The target was a chromosome segregation ATPase from Moritella.

Target sequence: MTIIEIERIFLDFSNQLELLKEKYPNPEMVQHINNLMTDTQIIKLKVMRLDSVQEQDKLDLSCSVSNHIAKLQKQITALKQSFEVITFEA

Starting binder: MTEAEEENKILRITLRFILAVFQKRAKKAGGERRRRYEEYIRVIKEALASDDPVKEFGRLLRKLEKKSAQFREMLKFLENEFTVPN

The two are predicted to dock like this:
């Protein structure tokens, strides 16, 4: 999954919260998603640096990017489940 | 902040969000649906009140009778994503 796809998914969650805010106001979840979108910008900057760092630093930076993306993917899965349960009303 | 402390903070945010939704649904619901939401609310409140919500939520979840497949899947997912690996 690319960082651009991850950013789009967090934006979609943010839009879903905006639609729900009158019925289910949750400023903590809004801030959480905003923090995740900030993380995606940090990763974009790290990816841009991969071509400009020395070869000896490239592996460490690449691992940092990969670990950060994996953390964001875990958060996407958790958010999807939370929103699926909340939007499903028996 | 350690990874475990960060996971606990995120689980609390998620549980408070779900709690707020279930509380509003319980107020509008009657009969079996209201009882079901009130049971879920109780479990979530107990987890949030504990010192280790990841561990306590997992323990209480095993005792909770679940009648909704989607709610059961959500609880299992949250348990797996926010508990310490076995």
């Amino acid at each position: 999954m690319t960082i651009i796809e991850i950013e789009r998914i967090f934006l979609d969650f943010s839009n879903q919260l905006e639609l729900l805010k009158e019925k289910y106001p949750n400023p903590e979840m809004v801030q959480h998603i905003n923090n995740l979108m900030t993380d995606t910008q940090i990763i974009k900057l790290k990816v841009m640096r991969l071509d400009s760092v020395q070869e000896q630093d490239k592996l460490d930076l690449s691992c940092s990017v990969s670990n950060h993306i994996a953390k964001l993917q875990k958060q996407i899965t958790a958010l999807k489940q939370s929103f699926e349960v909340i939007t499903f009303e028996a | 902040m350690t990874e475990a402390e960060e996971e606990n903070k995120i689980l609390r945010i998620t549980l408070r969000f779900i709690l707020a939704v279930f509380q509003k649904r319980a107020k509008k619901a009657g009969g079996e649906r209201r009882r079901r939401y009130e049971e879920y609310i109780r479990v979530i409140k107990e987890a949030l009140a504990s010192d280790d919500p990841v561990k306590e939520f997992g323990r209480l979840l095993r005792k909770l009778e679940k009648k909704s497949a989607q709610f059961r899947e959500m609880l299992k997912f949250l348990e797996n994503e926010f508990t310490v690996p076995n």

Every structure and binding outcome described here was predicted by computation, and none was measured.

## Variant 1: E81N

The swap E81N, in the binder's fourth helix, gave a large predicted gain over the starting design. Glu81 had made a backbone hydrogen bond to the target's Lys74, whereas Asn81 rested against target Ala78 and hydrogen-bonded to target Gln81. A shorter, neutral amide probably suited this stretch of helix better, though contacts also shifted elsewhere in the interface. This variant became the working design.

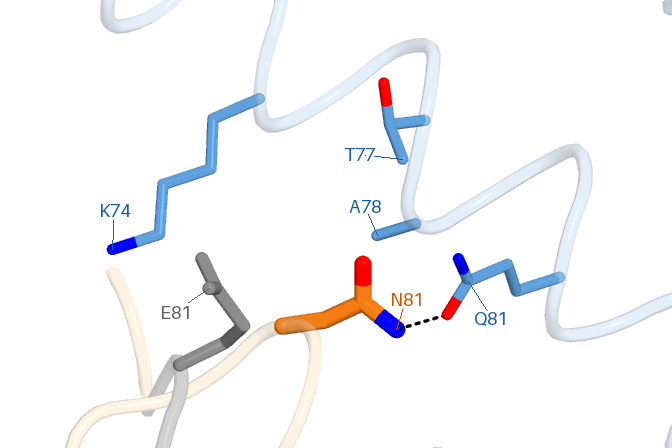
E81N, with the old side chain in gray, the new one in orange, and target residues Lys74, Thr77, Ala78 and Gln81 in blue. Here and below, any dashes link polar atoms that lie close in one sampled model; the description keeps to bonds found in a majority of the models.

## Variant 2: R16L

With R16L in the first helix, the binder was predicted to bind more weakly than the working design. Arg16 had lain against the target's Glu28 and formed a salt bridge with it, while leucine only grazed that residue. A hydrocarbon side chain cannot pair with a carboxylate, which likely explained the loss. Arg16 was retained.

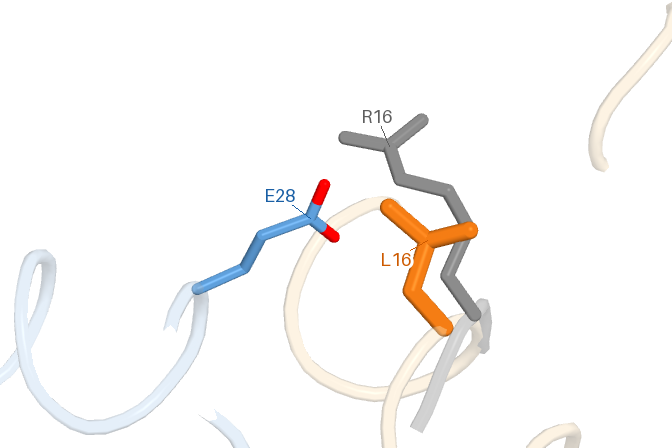
R16L shown with the target's Glu28.

## Variant 3: E73G

E73G, in the fourth helix, was predicted to be strongly deleterious. Glu73 had sat near the like charge of the target's Glu84 but had also packed against target Phe88. Glycine made no lasting contact, and the binder's Arg33 lost its salt bridge to target Glu89. Since the binder's Gln70 picked up a contact with Phe88, lost packing may have mattered less than glycine's tendency to loosen a helix. The swap was dropped.

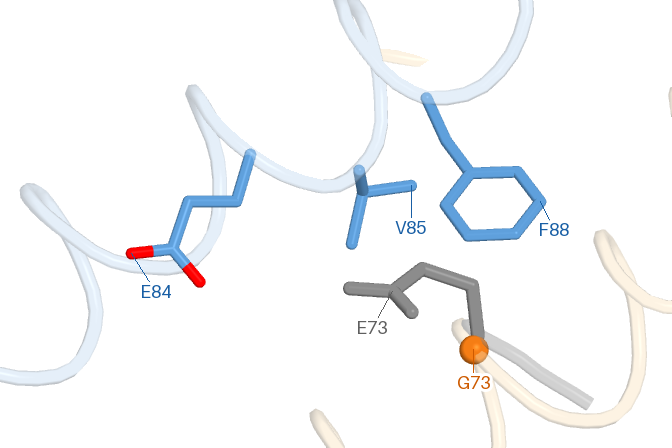
E73G beside target residues Glu84, Val85 and Phe88.

## Variant 4: E6A

A predicted loss followed from E6A, near the beginning of the first helix. Glu6 had formed a salt bridge with the target's Lys71 and a hydrogen bond with its Gln75. Alanine could supply neither, and the binder's Ile13 also slipped off target Met29. The missing polar contacts were the likeliest cause, and the working design kept Glu6.

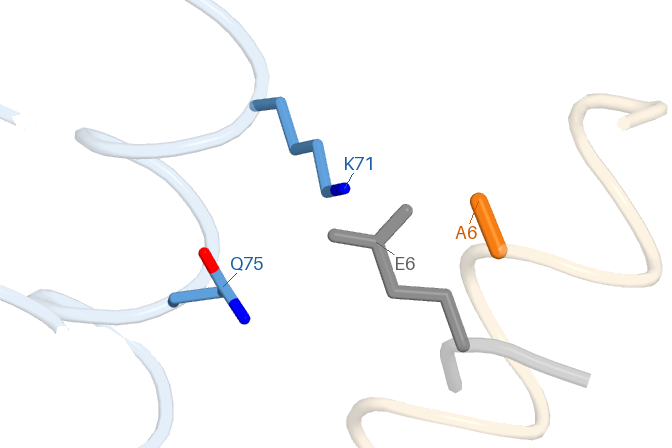
E6A with Lys71 and Gln75 of the target.

## Variant 5: T14H

T14H, in the first helix, was predicted to stabilize the complex greatly. Thr14 had scarcely reached the target's Met29 and Ser82. His14 nestled against both, along with target Ala78 and Leu79, and hydrogen-bonded to Ser82. Nearby, the binder's Phe17 gained contacts with target Leu17 and Phe83 while leaving Tyr24. The imidazole ring appeared to fill a space that threonine had left open, while offering a polar partner to the serine hydroxyl. T14H joined E81N in the working design.

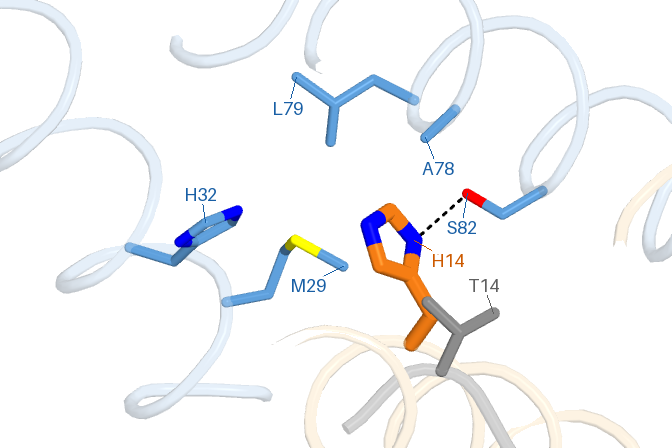
T14H among target residues Met29, His32, Ala78, Leu79 and Ser82.

## Variant 6: R16H

The first-helix swap R16H brought a large predicted loss. The salt bridge from Arg16 to the target's Glu28 disappeared, and histidine found no consistent partner. The binder's Lys24 also came away from target Lys23 and Tyr24, and its Phe17 from target Leu17. Histidine is shorter than arginine and mostly uncharged at neutral pH, so this result, like the one for leucine, suggested a need for reach and positive charge. Arg16 stayed.

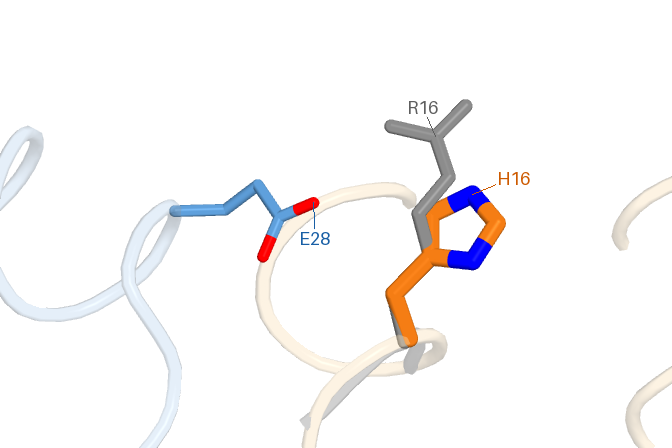
R16H and the target's Glu28.

## Variant 7: A20S

A20S, also in the first helix, was predicted to be neutral. Ala20 had only brushed the target's Asn26, and serine made a hydrogen bond to it. That bond may have done little more than replace the ones both groups could make with water. The swap was not carried forward.

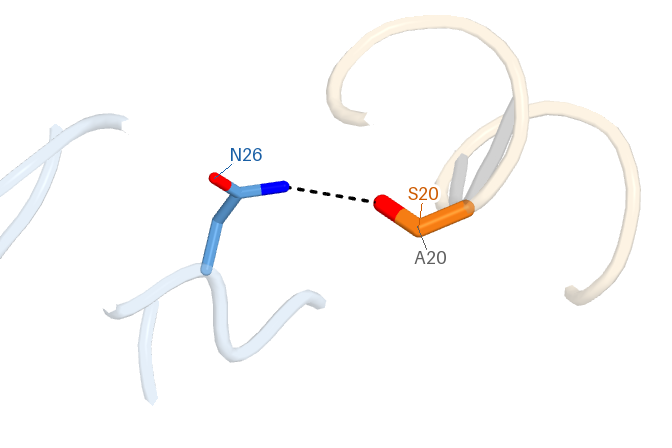
A20S next to Asn26 of the target.

## Variant 8: K76R

Predicted binding was essentially unchanged by K76R in the fourth helix. Lys76 had made marginal contact with the target's Gln81, whereas arginine formed a salt bridge with target Glu84. An ion pair at a surface often returns about as much as it costs to desolvate and order the side chains, which may have been the case here. Lys76 remained in the working design.

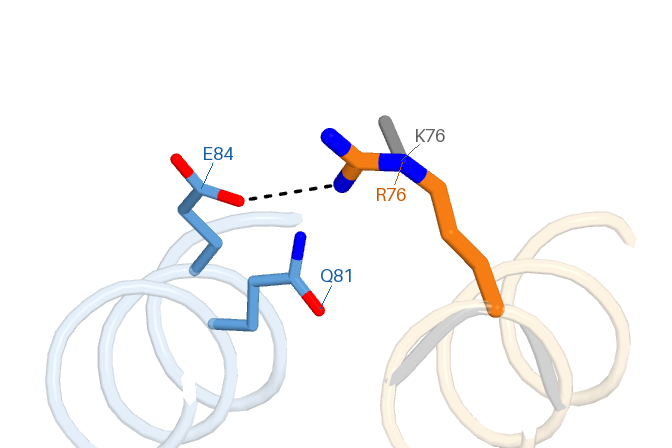
K76R with target residues Gln81 and Glu84.

## Variant 9: R33K

In the second helix, R33K produced neither a predicted gain nor a loss. Arg33 had been paired with the target's Glu89, and lysine held no persistent contact despite carrying the same charge. This salt bridge to the target's C-terminal tail therefore seemed to contribute little. The working design was left as it stood.

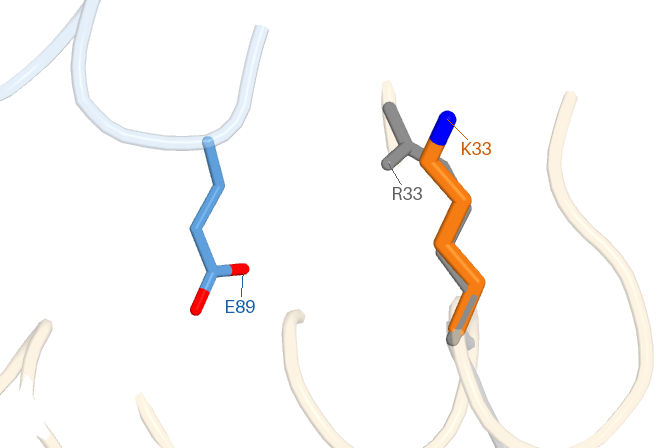
R33K shown with the target's Glu89.

## Variant 10: I18W

The variant carrying I18W in the first helix was predicted to bind about as tightly as the working design. Ile18 had packed against the target's Val85 and Ile86. Tryptophan preserved both contacts and added hydrogen bonds to the backbone and side chain of target Ser82. However, the binder's Phe17 traded target Leu17 and Asn26 for Tyr24, which the binder's Val21 no longer touched. The bulky ring's new bonds may have been offset by this disturbance of its neighbors. Ile18 was kept.

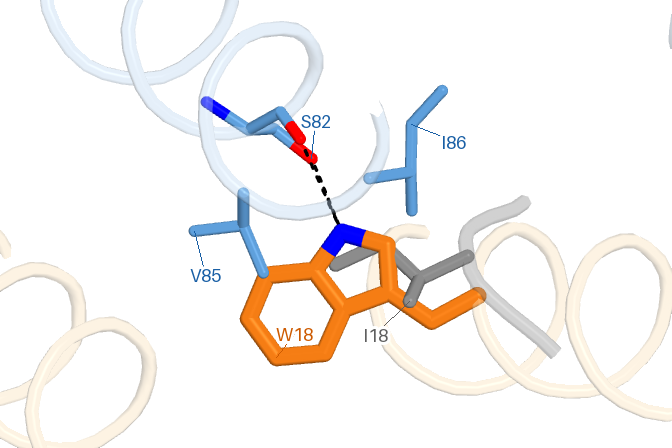
I18W alongside target residues Ser82, Val85 and Ile86.

## Variant 11: R36K

R36K, in the second helix, made no appreciable difference to predicted binding. Neither arginine nor lysine engaged the target steadily in this comparison, so an exchange that preserved the charge presumably had little to disturb. It was not adopted.

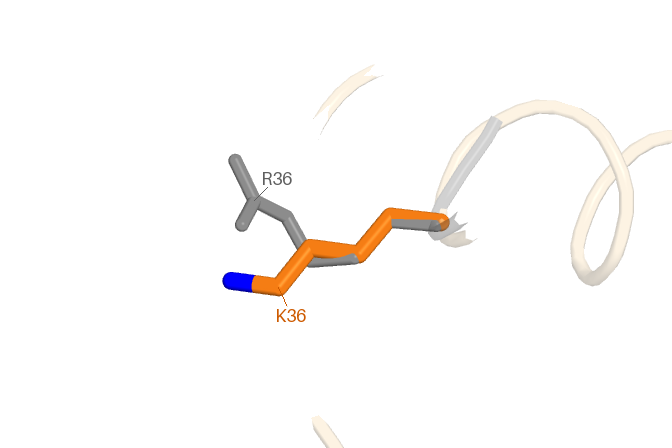
R36K, with no target residue near enough to be drawn.

## Variant 12: R25I

The swap R25I, late in the first helix, was predicted to be neutral. Arg25 had donated a hydrogen bond to the backbone of the target's Ile86, while isoleucine merely skimmed target Tyr24. The hydrogen bond was apparently dispensable when a compact aliphatic side chain took its place. The working design retained Arg25.

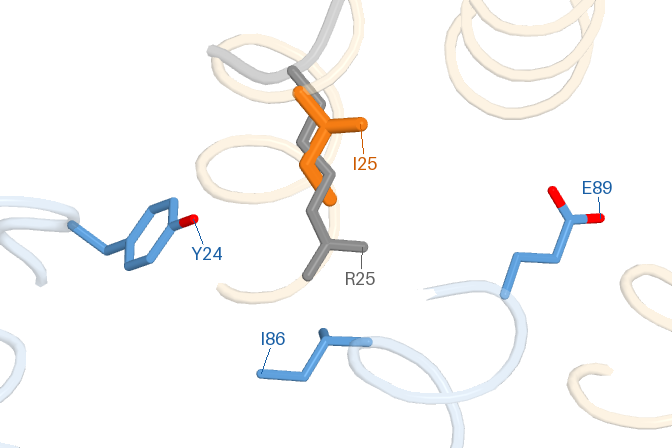
R25I with Tyr24, Ile86 and Glu89 of the target.

## Variant 13: R25F

At the same position, R25F was predicted to destabilize the complex severely. Whereas Arg25 had bonded to the backbone of target Ile86, the phenylalanine variant could not be placed reliably on the target, so its contacts could not be read. Isoleucine had given up the same bond without penalty, which pointed tentatively to the rigid aromatic ring as the difficulty. The swap was discarded.

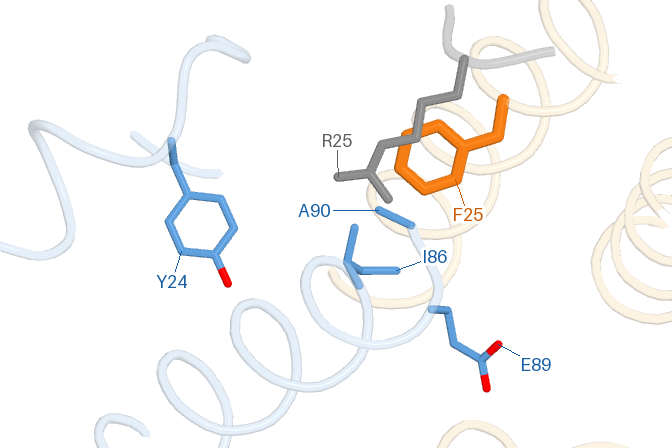
R25F with target residues Tyr24, Ile86, Glu89 and Ala90.

## Variant 14: A69I

A69I, at the start of the fourth helix, left the predicted stability of the complex about the same. Ala69 had touched the target's Phe88, but isoleucine kept no regular contact. The binder's Gln70 and Glu73 also parted from Phe88, and Glu73 from target Val85. These losses did not account for the unchanged outcome, unless the contacts were worth little. Ala69 stayed in place.

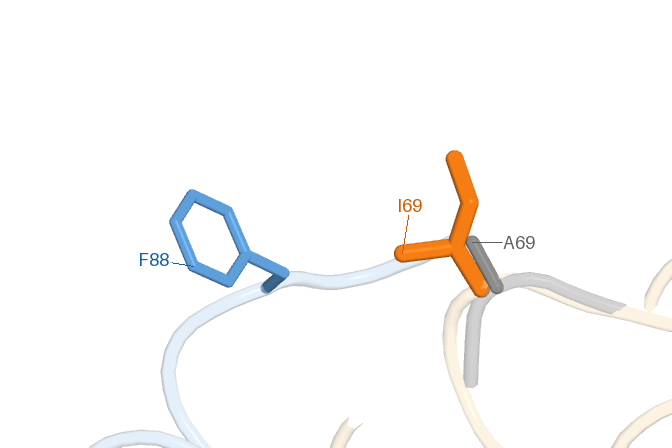
A69I and the target's Phe88.

## Variant 15: F77I

F77I, in the fourth helix, was predicted to be beneficial. Phe77 had spread across the target's Ala78, Gln81, Ser82 and Val85, whereas isoleucine met only Gln81. In the binder's first helix, Phe17 and Ile18 now reached target Ser82 and Ile10 reached target His32, although some packing against target Ile86 and Lys23 was lost. The smaller side chain may have let the first helix settle more favorably around Ser82, since its own contacts did not explain the gain. F77I was added to E81N and T14H in the working design.

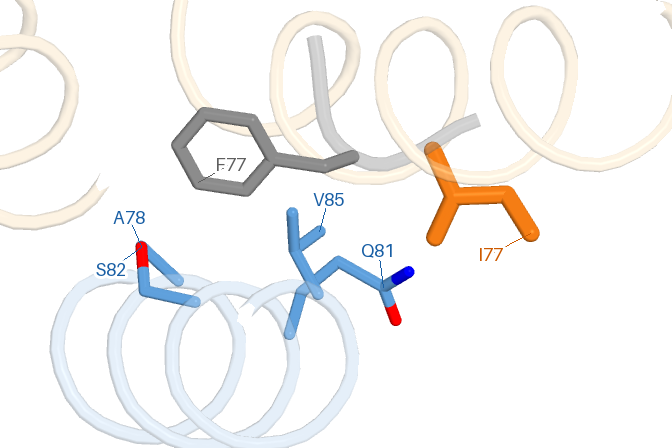
F77I beside target residues Ala78, Gln81, Ser82 and Val85.

## Variant 16: Y37I

The second-helix swap Y37I led to a predicted loss. Tyr37 had leaned on the target's terminal Ala90 and hydrogen-bonded to its backbone, and isoleucine kept only the packing. The binder's Arg25 also lost a hydrogen bond to target Tyr24, while its Arg33 gained a salt bridge to target Glu89. Tyrosine's length and hydroxyl probably helped hold the target's tail, and Tyr37 was retained.

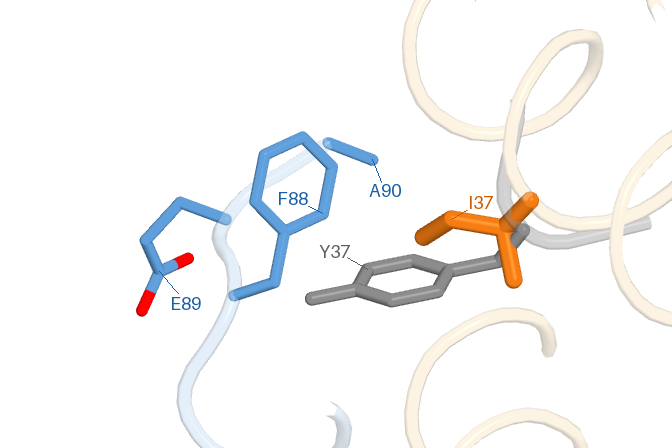
Y37I with Phe88, Glu89 and Ala90 of the target.

## Variant 17: H14T

With H14T, which restored the starting residue in the first helix, the binder was predicted to bind far more weakly. His14 had fitted against the target's Met29, Ala78 and Leu79 and hydrogen-bonded to its Ser82. With threonine, no trustworthy arrangement of the complex emerged. The result agreed with the earlier swap in the opposite direction and suggested that histidine was still an anchor in the presence of Ile77. His14 stayed.

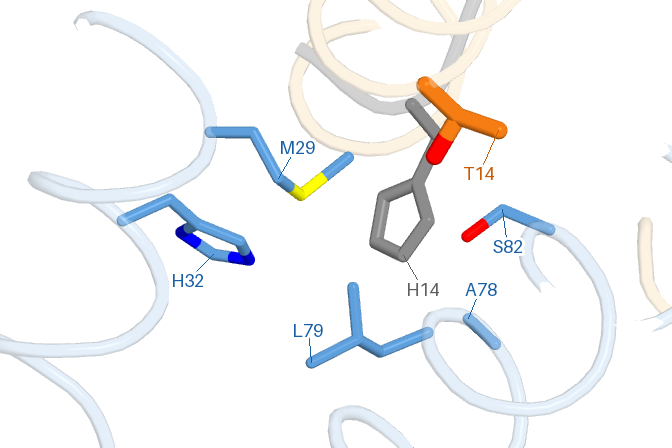
H14T shown with target residues Met29, His32, Ala78, Leu79 and Ser82.

## Variant 18: I18M

I18M, in the first helix, was predicted to destabilize the complex. Ile18 had contacted the target's Ser82 and Val85, and methionine held on to Val85 alone. The binder's Phe17 also lost target Leu17 and Ser82, and new contacts with target Phe88 and Glu89 evidently did not compensate. Tryptophan had been tolerated in an earlier working design, so methionine's flexibility and its failure to engage Ser82 seemed likelier causes than size. The swap was set aside.

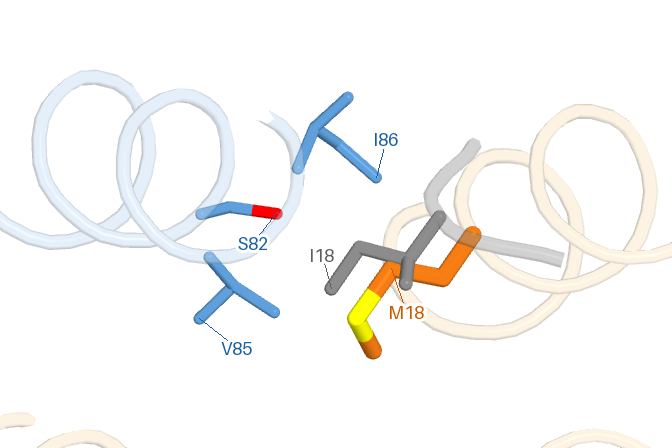
I18M near Ser82, Val85 and Ile86 of the target.

## Variant 19: M74W

A large predicted loss came with M74W in the fourth helix. Met74 had lain against the target's Glu84, Val85 and Phe88 and made a backbone hydrogen bond to target Gln81. Tryptophan touched all four residues but lacked the hydrogen bond. In addition, the binder's Phe71 lost target Phe88 and its Leu75 lost target Val85. The large indole may have propped the helix away from a surface to which methionine could mold itself. Met74 was kept.

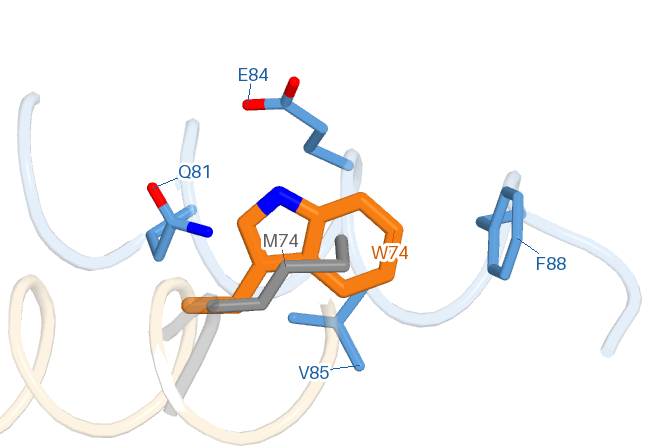
M74W among target residues Gln81, Glu84, Val85 and Phe88.

## The resulting design

The best design overall combined T14H, F77I and E81N, and was predicted to bind much more tightly than the starting binder.

Final sequence: MTEAEEENKILRIHLRFILAVFQKRAKKAGGERRRRYEEYIRVIKEALASDDPVKEFGRLLRKLEKKSAQFREMLKILENNFTVPN

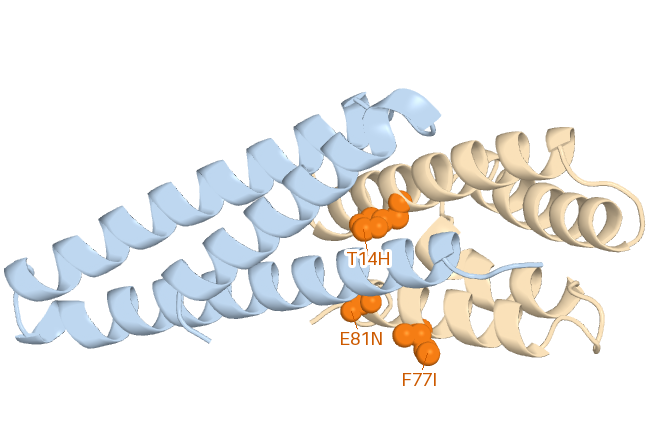
The whole final complex, with the target in pale blue, the binder in pale orange, and the side chains changed by T14H, F77I and E81N as orange spheres.

The predictions favored a binder whose first helix laid a mostly hydrophobic face against the target. At binder position 14 they preferred histidine, which reached target Met29, Ala78 and Leu79 and bonded to Ser82. Position 16 called for a long, positive side chain opposite target Glu28, and position 18 for a hydrophobic one that engaged both Ser82 and Val85. The binder's Ile10, Ile13, Phe17, Val21 and Phe22 completed this face in the model, though none was varied.

Along the binder's fourth helix, the predictions favored moderate size: pliable methionine at 74, isoleucine over phenylalanine at 77, and neutral asparagine over glutamate at 81. Toward the edges of the interface, they supported keeping the binder's acidic Glu6 and its hydrogen-bonding Tyr37.

Extra polar contacts from binder positions 20 and 76 brought no predicted gain. The changes to avoid, as modelled, were removing the charge at 6 or 16, shrinking 14 to threonine, and introducing methionine at 18, phenylalanine at 25, isoleucine at 37, glycine at 73 or tryptophan at 74.